# Fitting a nanobody to a bacterial HIT domain protein

A site that mixes hydrocarbon with charge poses a double problem: a binder must cover the nonpolar surface while finding partners for the polar groups it takes out of water. The site on this bacterial HIT domain-containing protein was of that kind, with isoleucine, leucine and phenylalanine side chains lying beside largely acidic loops, one of which also carried an arginine.

Target sequence: MAFDYDSENIFAKILRGEIPNDTVLETEHSLAFRDIRPQAPVHVLVIPKGAYISYDHFAQEASEAEIVDYVRAIGEVCRMEGVEGDGFRMISNAGEHGVQEVPHLHVHILGGRPLGRMLQQA

Starting nanobody sequence: EVQLVESGGGLVQPGGSLRLSCAASGFIFNTYAMSWVRQAPGKGLEWVATISAYGVETDYVDSVQGRFTISRDNAKKSLYLQMNSLRAEDTAVYYCARTDGWLRHEYIDYAKRGQGTLVTVSS

Structure prediction before any mutation:
């Protein structure tokens, strides 16, 4: 299935410098910045600089250098934000069932409090 | 090319109801949050409501909270605004507008909106 990246999404605009962000970390292939509507004391988004819609797109098409950089950037954000000890959650939403609201791959790093159950019980 | 076409406006008495529709084309509808904005006679644009790309989250300006309901049908590429308990101050041209998926009304692209649909609330 072909991936059709829309370069007019808000994270693409952040990467081009058209919209400001509260940067936490920038690496060669990744950018991490604070979510503007935090749901936990630590809520950081980590995105690749490359034009990848979702984790499956990234897994299929990103270079080894981009993949290593992204995984390491996520780990470094957890360290910088001090959530390694008490714990954190990382979430990447994809597609309709995952409720992906921005079509540029991003991982939410959430921490700094107990986060509750992963999903609401039926 | 982004195209948004609003409909459903009209003349209604105070306390009445209207349902506005917006047909979207020219972009991947289910990847964008969508908003309604309005312009009262002689006034600037006012944000009214926003709905996230998959409809999970909504937000409203205080003056319409509890009276208006924003919704969307991604299969039909359509956005809706149910307006109940209408008041004279709701008189405006209503526009639908594309916004980015962060559900922030300051990210509304006012240049990418339709021609609008007039709602007049009068006795």

Residues are numbered sequentially along each chain, not by an antibody convention. All structures were predicted, and every verdict on binding was computed from them rather than measured.

In the starting model, the binder's CDR3 loop set Trp102 against the target's nonpolar patch, while CDR1 reached target Asp6 and CDR2 lay along target residues Gly95 to Glu101. Each mutant was built from, and compared with, the best design so far, called the incumbent.

## 1. T31I/S52F/L103F

Mutant T31I/S52F/L103F diminished predicted binding to the target. In the starting binder, Thr31 grazed target Glu101 and Pro103, Ser52 hydrogen-bonded to Glu101, and Leu103 lay against target Arg37, bonding to it through the backbone. The mutant could not be placed reliably, so its contacts were unknown. Phenylalanine lacks the serine hydroxyl, a plausible cost, but the swaps could not be judged separately. The starting design remained the incumbent.

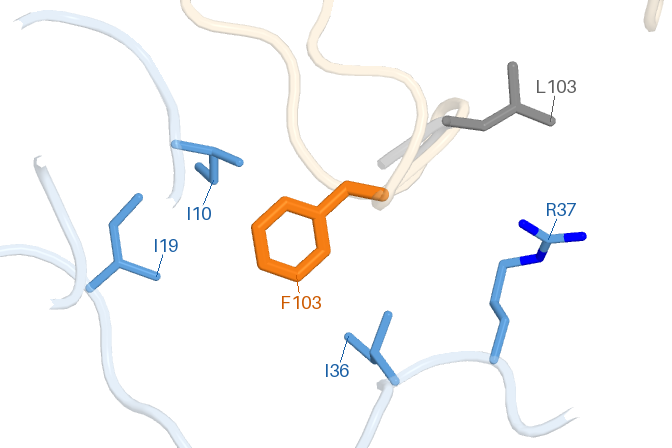
The L103F swap, with the old side chain in gray, the new one in orange, and target Ile10, Ile19, Ile36 and Arg37 in blue. The close-ups each come from a single predicted structure, whose polar contacts are dashed; a bond that most other predictions lack is treated as absent in the text.

## 2. I28L/D100R

When I28L/D100R was modeled, the complex with the target was destabilized. Binder Ile28 in CDR1 had no consistent partner, whereas Asp100 in CDR3 touched target Ile10 and formed a salt bridge with target Lys13. Arginine may have turned that attraction into repulsion, although no dependable arrangement emerged to show it. Neither swap was kept.

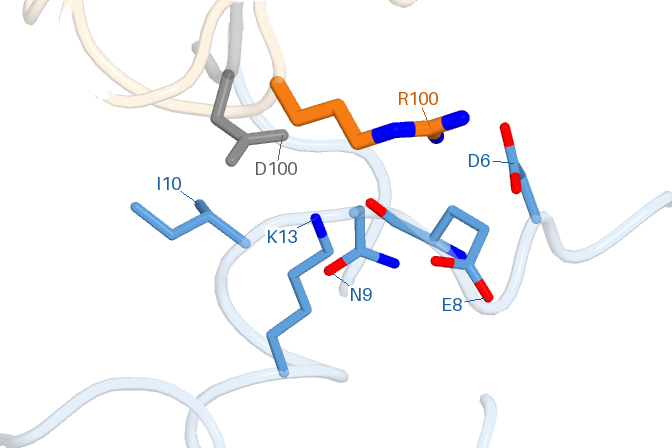
The D100R swap with target Asp6, Glu8, Asn9, Ile10 and Lys13.

## 3. T31N/S52T/A53P

With T31N/S52T/A53P adopted, the target was predicted to be held far more tightly. Where binder Thr31 had made only glancing contact, Asn31 hydrogen-bonded to target Asp6 and rested on Pro103. In CDR2, Thr52 and Pro53 packed against target Glu101 in place of the earlier hydrogen bonds.

Elsewhere, binder Arg98 gained a salt bridge to target Glu8, while binder Asp59 lost its bridge to target Arg37 and binder Arg104 left target Ile36. Better pairing with the target's acidic N-terminal loop may have outweighed these losses, though no single swap could be credited. This mutant became the incumbent.

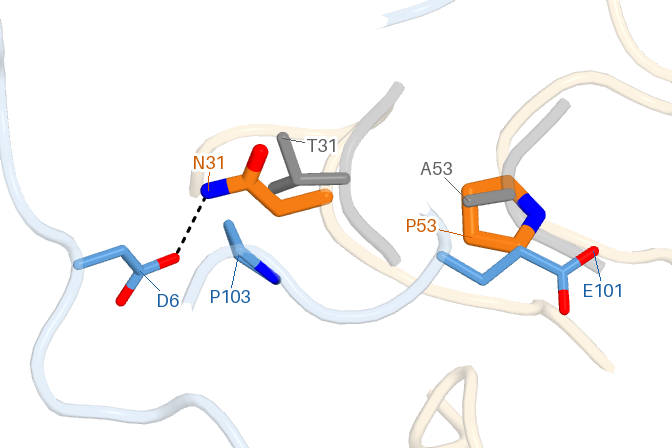
The T31N and A53P swaps with target Asp6, Glu101 and Pro103.

## 4. Y32N/L103I

Mutant Y32N/L103I greatly diminished predicted binding. Binder Tyr32 had hydrogen-bonded to target Asp6, but the shorter Asn32 found no lasting contact. Binder Leu103 had by now settled against target Ile10 and Ile36, whereas Ile103 only brushed Arg37. The bridge from binder Arg98 to target Glu8 also disappeared. Lost reach and altered branching were both plausible causes, and the incumbent stood.

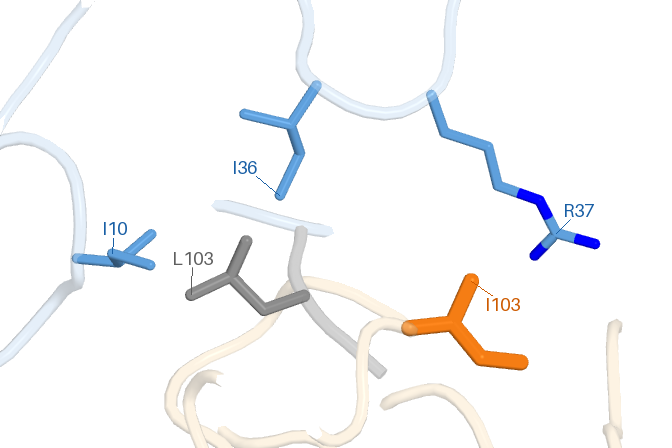
The L103I swap with target Ile10, Ile36 and Arg37.

## 5. Y32R/W102P

When Y32R/W102P was modeled, the complex was severely destabilized. In the incumbent, Trp102 contacted target Ile10, Phe11, Ile14, Phe33, Ile36 and Leu45, and both touched and hydrogen-bonded to Asp35. An indole suits such a place because it combines a broad nonpolar face with a hydrogen-bond donor, and proline offers neither. The tyrosine that bonded to target Asp6 was replaced too. The mutant had no trustworthy placement and was set aside.

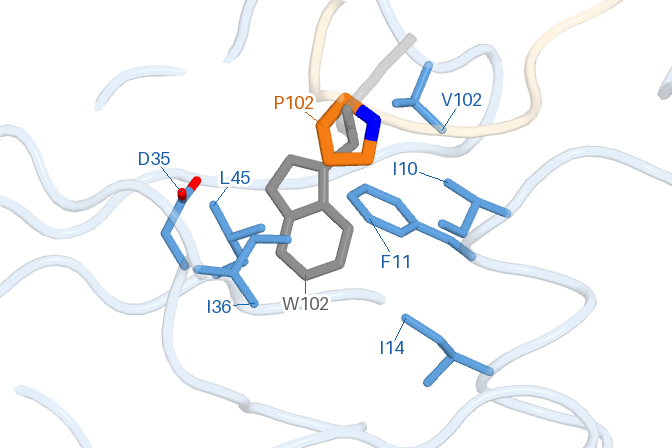
The W102P swap with target residues including Ile10, Phe11, Ile14, Asp35 and Leu45.

## 6. W102E/L103F

Had W102E/L103F been adopted, the predicted hold on the target would have been far weaker. Both swaps altered CDR3 residues that covered target Ile10 and Ile36. Burying a carboxylate among hydrocarbons and beside target Asp35 would probably be costly, but the mutant's position was uncertain and the share due to binder Phe103 was unknown. The incumbent was retained.

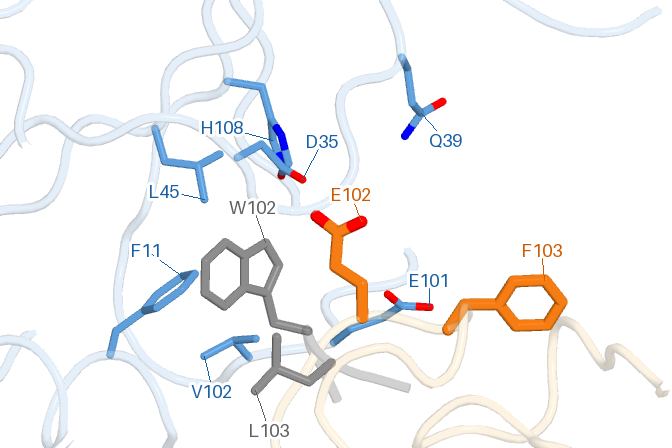
The W102E and L103F swaps with target residues including Phe11, Asp35, Gln39 and Leu45.

## 7. Y32I/W102M

Mutant Y32I/W102M sharply diminished computed binding. Both new side chains were hydrophobic, yet neither could reproduce the hydrogen bonds from binder Tyr32 to target Asp6 and from binder Trp102 to target Asp35. Modeling yielded no convincing complex. Nonpolar character alone appeared insufficient for this pair of positions, and both aromatic residues stayed.

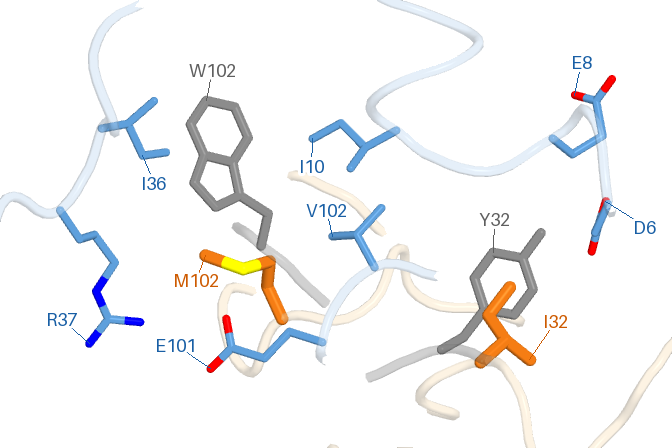
The W102M and Y32I swaps with target residues including Asp6, Glu8, Ile10 and Ile36.

## 8. G101K/W102H

When G101K/W102H was modeled, the complex was destabilized. Binder Gly101 had scarcely met target Glu101 and Val102, and the lysine replacing it formed a salt bridge with that glutamate. Binder His102, however, only skimmed target Ile10, Asp35, Ile36 and Val102. The new charge pair apparently could not repay the packing lost with the smaller ring, and the mutant was dropped.

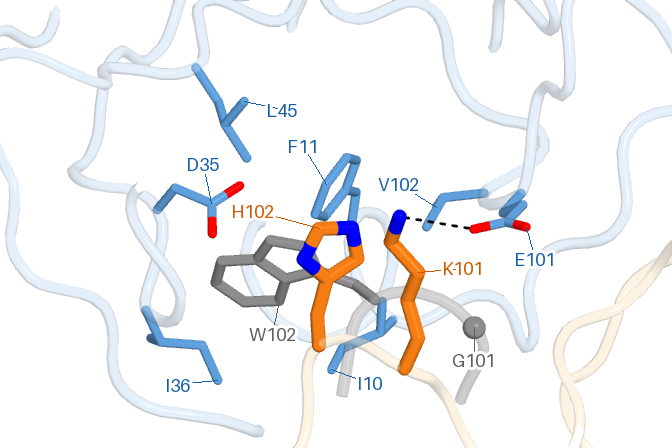
The W102H and G101K swaps with target residues including Ile10, Asp35, Ile36 and Glu101.

## 9. T52Y/W102R

With T52Y/W102R in place, the target was expected to be held much more weakly. Tyrosine added bulk where binder Thr52 had fitted against target Glu101, and arginine brought charge to the binder position that had covered the nonpolar patch. Either might have disrupted the fit, but the model was too uncertain to distinguish them. The incumbent was unchanged.

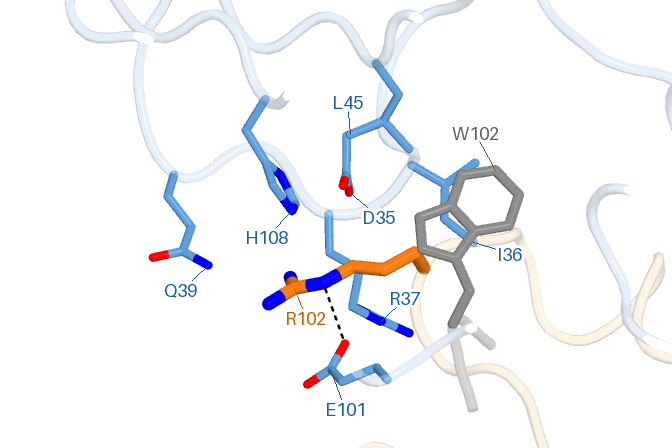
The W102R swap with target residues including Asp35, Ile36, Arg37 and Leu45.

## 10. G101A/R104G

Mutant G101A/R104G enhanced predicted binding. In CDR3, Ala101 packed against target Glu101, which glycine had hardly reached. Binder Arg104 had pressed against target Arg37, putting positive charges close together, whereas Gly104 made only faint contact there. Binder Leu103 also regained its backbone hydrogen bond to Arg37. The added methyl group, relief of repulsion, or both could explain the gain, and the two swaps passed into the new incumbent.

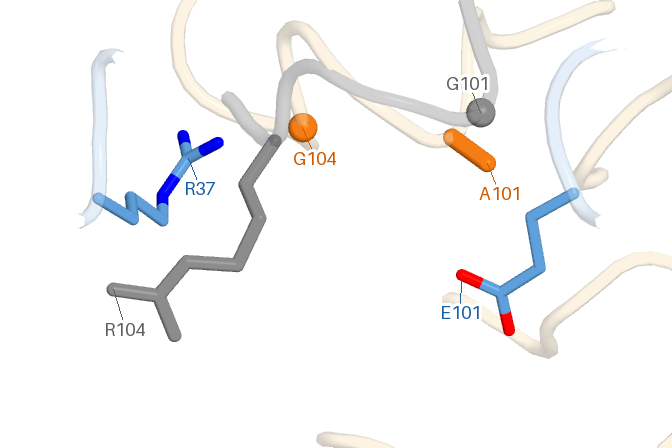
The G101A and R104G swaps with target Arg37 and Glu101.

## 11. Y32V/Y54M

When Y32V/Y54M was modeled, the complex was strongly destabilized. Binder Tyr32 had both bonded to and leaned on target Asp6, while Tyr54 in CDR2 lay over target Gly95 and Glu96. Valine lacks the hydroxyl and methionine the flat ring, so both contacts may have suffered, although no reliable geometry was obtained. Neither swap was carried forward.

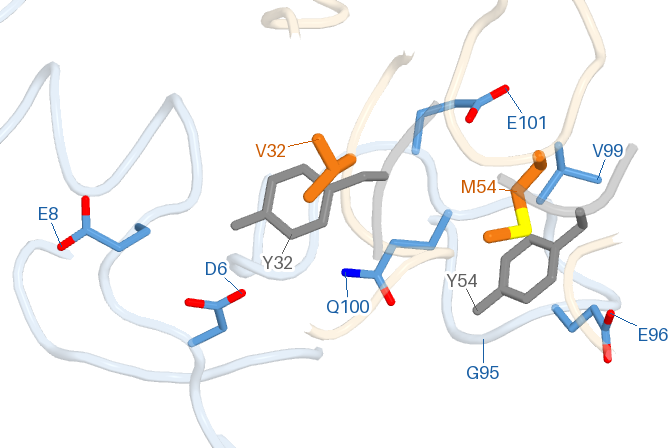
The Y54M and Y32V swaps with target residues including Asp6, Gly95, Glu96 and Val99.

## 12. N31T/Y54F/G104R

Had N31T/Y54F/G104R been adopted, the modeled grip on the target would have been weaker. Binder Thr31 still touched target Pro103 but lacked asparagine's hydrogen bond to Asp6. Binder Phe54 preserved the packing on target Gly95 and Glu96 and extended it to Val99. Binder Arg104 again crowded the like charge of target Arg37, and the hydrogen bonds from binder Trp102 and Leu103 to target Asp35 and Arg37, respectively, vanished. These contacts cast more suspicion on positions 31 and 104 than on 54, without isolating either. The incumbent stood.

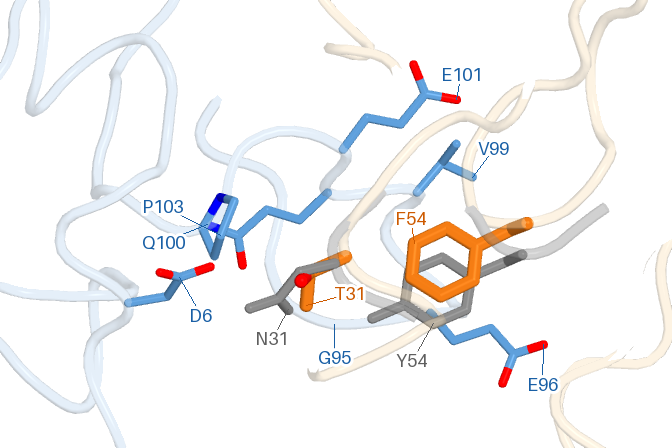
The Y54F and N31T swaps with target residues including Asp6, Glu96, Val99 and Pro103.

## 13. Y54N/G104R/Y107F

Mutant Y54N/G104R/Y107F greatly diminished predicted binding. It removed the binder ring that covered target Gly95 and Glu96 and restored a positive charge at the position facing target Arg37. Binder Tyr107 in CDR3 had no persistent target contact in the incumbent, making the other swaps the likelier causes. With no credible placement this remained an inference, and all three were discarded.

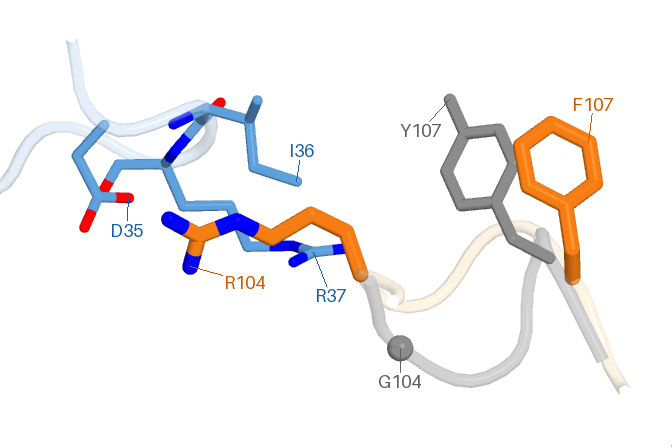
The Y107F and G104R swaps, laid onto the incumbent's pose, with target Asp35, Ile36 and Arg37.

## 14. Y32N/Y54N

When Y32N/Y54N was modeled, the complex was heavily destabilized. Asparagine can donate hydrogen bonds, but it probably lacked the reach and surface that the binder's tyrosines had presented to target Asp6, Gly95 and Glu96. The mutant's own contacts could not be assigned. Each swap had already appeared in a much poorer mutant, though never alone, and both tyrosines were kept.

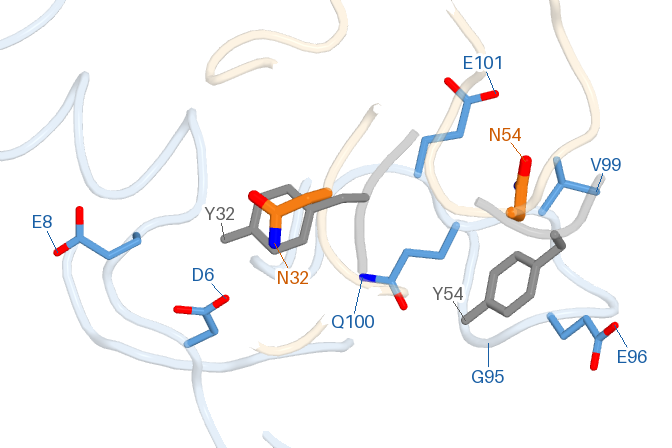
The Y54N and Y32N swaps with target residues including Asp6, Glu8, Gly95 and Glu96.

## 15. I28H/P53N

With I28H/P53N adopted, the target was predicted to be held more tightly. Binder Ile28 had merely grazed target Asp4 and Asp6, while His28 hydrogen-bonded to the first and packed against the second. Binder Asn53 kept proline's contact with target Glu101 and added a hydrogen bond to its backbone. Binder Thr52 also gained a bond to Glu101, although binder Tyr54 slipped off target Gly95. Supplying donors to these acidic loops plausibly explained the gain, and the mutant became the incumbent.

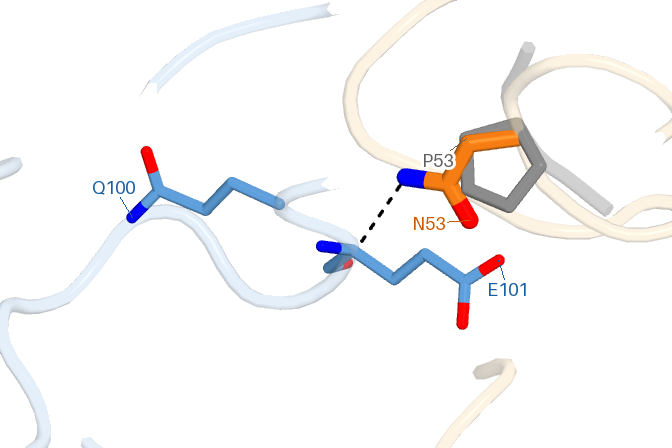
The P53N swap with target Gln100 and Glu101.

## 16. V56M/A101Q

Mutant V56M/A101Q greatly diminished computed binding. In CDR2, Met56 rested on target Val99 as valine had. Binder Gln101 kept alanine's contact with target Glu101 and added a hydrogen bond, but binder Thr52 lost both its bond and its packing there, and binder Asn53 moved its bond to the backbone of target Gln100. The longer side chains may have unsettled CDR2, though the contacts did not fully explain so large a decline. The incumbent was retained.

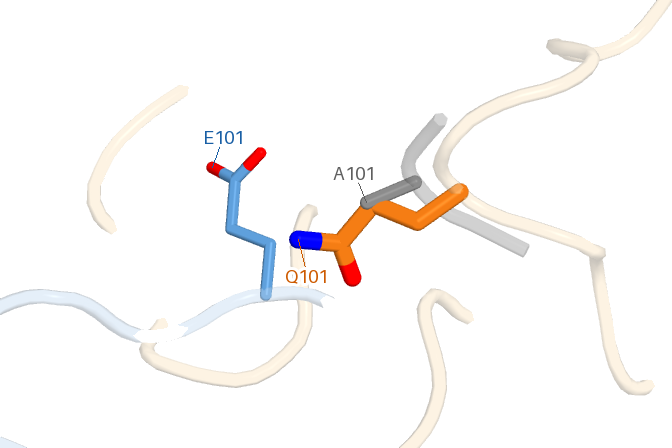
The A101Q swap with target Glu101.

## 17. H28Y/D100M

When H28Y/D100M was modeled, the complex was destabilized. Binder Tyr28 reproduced histidine's contacts with target Asp4 and Asp6, and binder Met100 touched target Lys13 as well as Ile10, which aspartate had already met. The losses lay elsewhere: binder Thr52 and Asn53 gave up their bonds to target Glu101, and binder Ala101 lost a backbone bond to target Arg37. Binder Glu57 also approached the like charge of Glu101. These changes seemingly outweighed a new bond from Asn53 to the backbone of target Gln100 and the return of binder Tyr54 to target Gly95. Neither swap was kept.

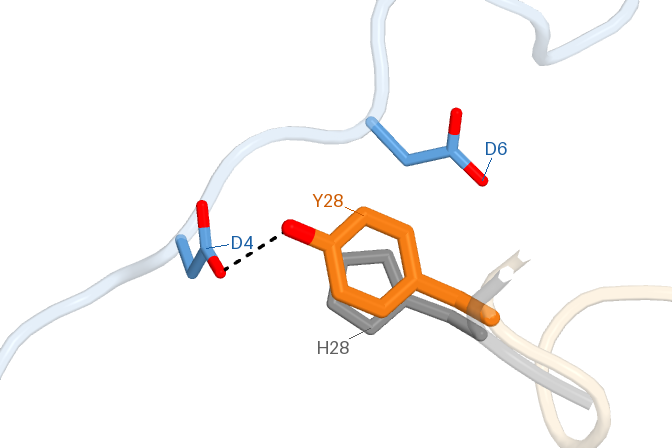
The H28Y swap with target Asp4 and Asp6.

## What the predictions favored

Mutant 15 was the best design overall. It differed from the start by I28H/T31N/S52T/A53N/G101A/R104G, ranked far above it in predicted binding, and had a confidently modeled interface.

Final sequence: EVQLVESGGGLVQPGGSLRLSCAASGFHFNNYAMSWVRQAPGKGLEWVATITNYGVETDYVDSVQGRFTISRDNAKKSLYLQMNSLRAEDTAVYYCARTDAWLGHEYIDYAKRGQGTLVTVSS

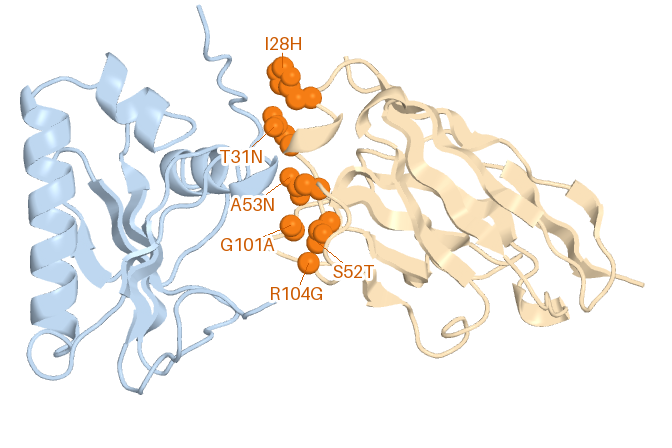
The whole final complex, with the target in pale blue, the binder in pale orange, and side chains that differ from the start as orange spheres.

For the target's nonpolar patch, the predictions favored binder Trp102, whose ring covered the hydrocarbon while bonding to target Asp35, with Leu103 alongside on target Ile10. Small flanking residues, Ala101 and Gly104, suited a CDR3 loop that met target Arg37 through backbone hydrogen bonds.

The acidic loops favored donors of suitable reach. Binder His28, Asn31 and Tyr32 served target Asp4 and Asp6, and binder Arg98 paired with target Glu8. In CDR2, the compact polar residues Thr52 and Asn53 engaged target Glu101, while the Tyr54 ring covered target Glu96 and, with binder Val56, target Val99.

Because swaps always came in groups, these preferences were inferences. Even so, every mutant that replaced binder Tyr32, Tyr54, Trp102 or Leu103 fared worse. The predictions favored keeping those side chains, avoiding positive charge beside target Arg37, and declining extra bulk around target Glu101 when it came at the expense of existing hydrogen bonds.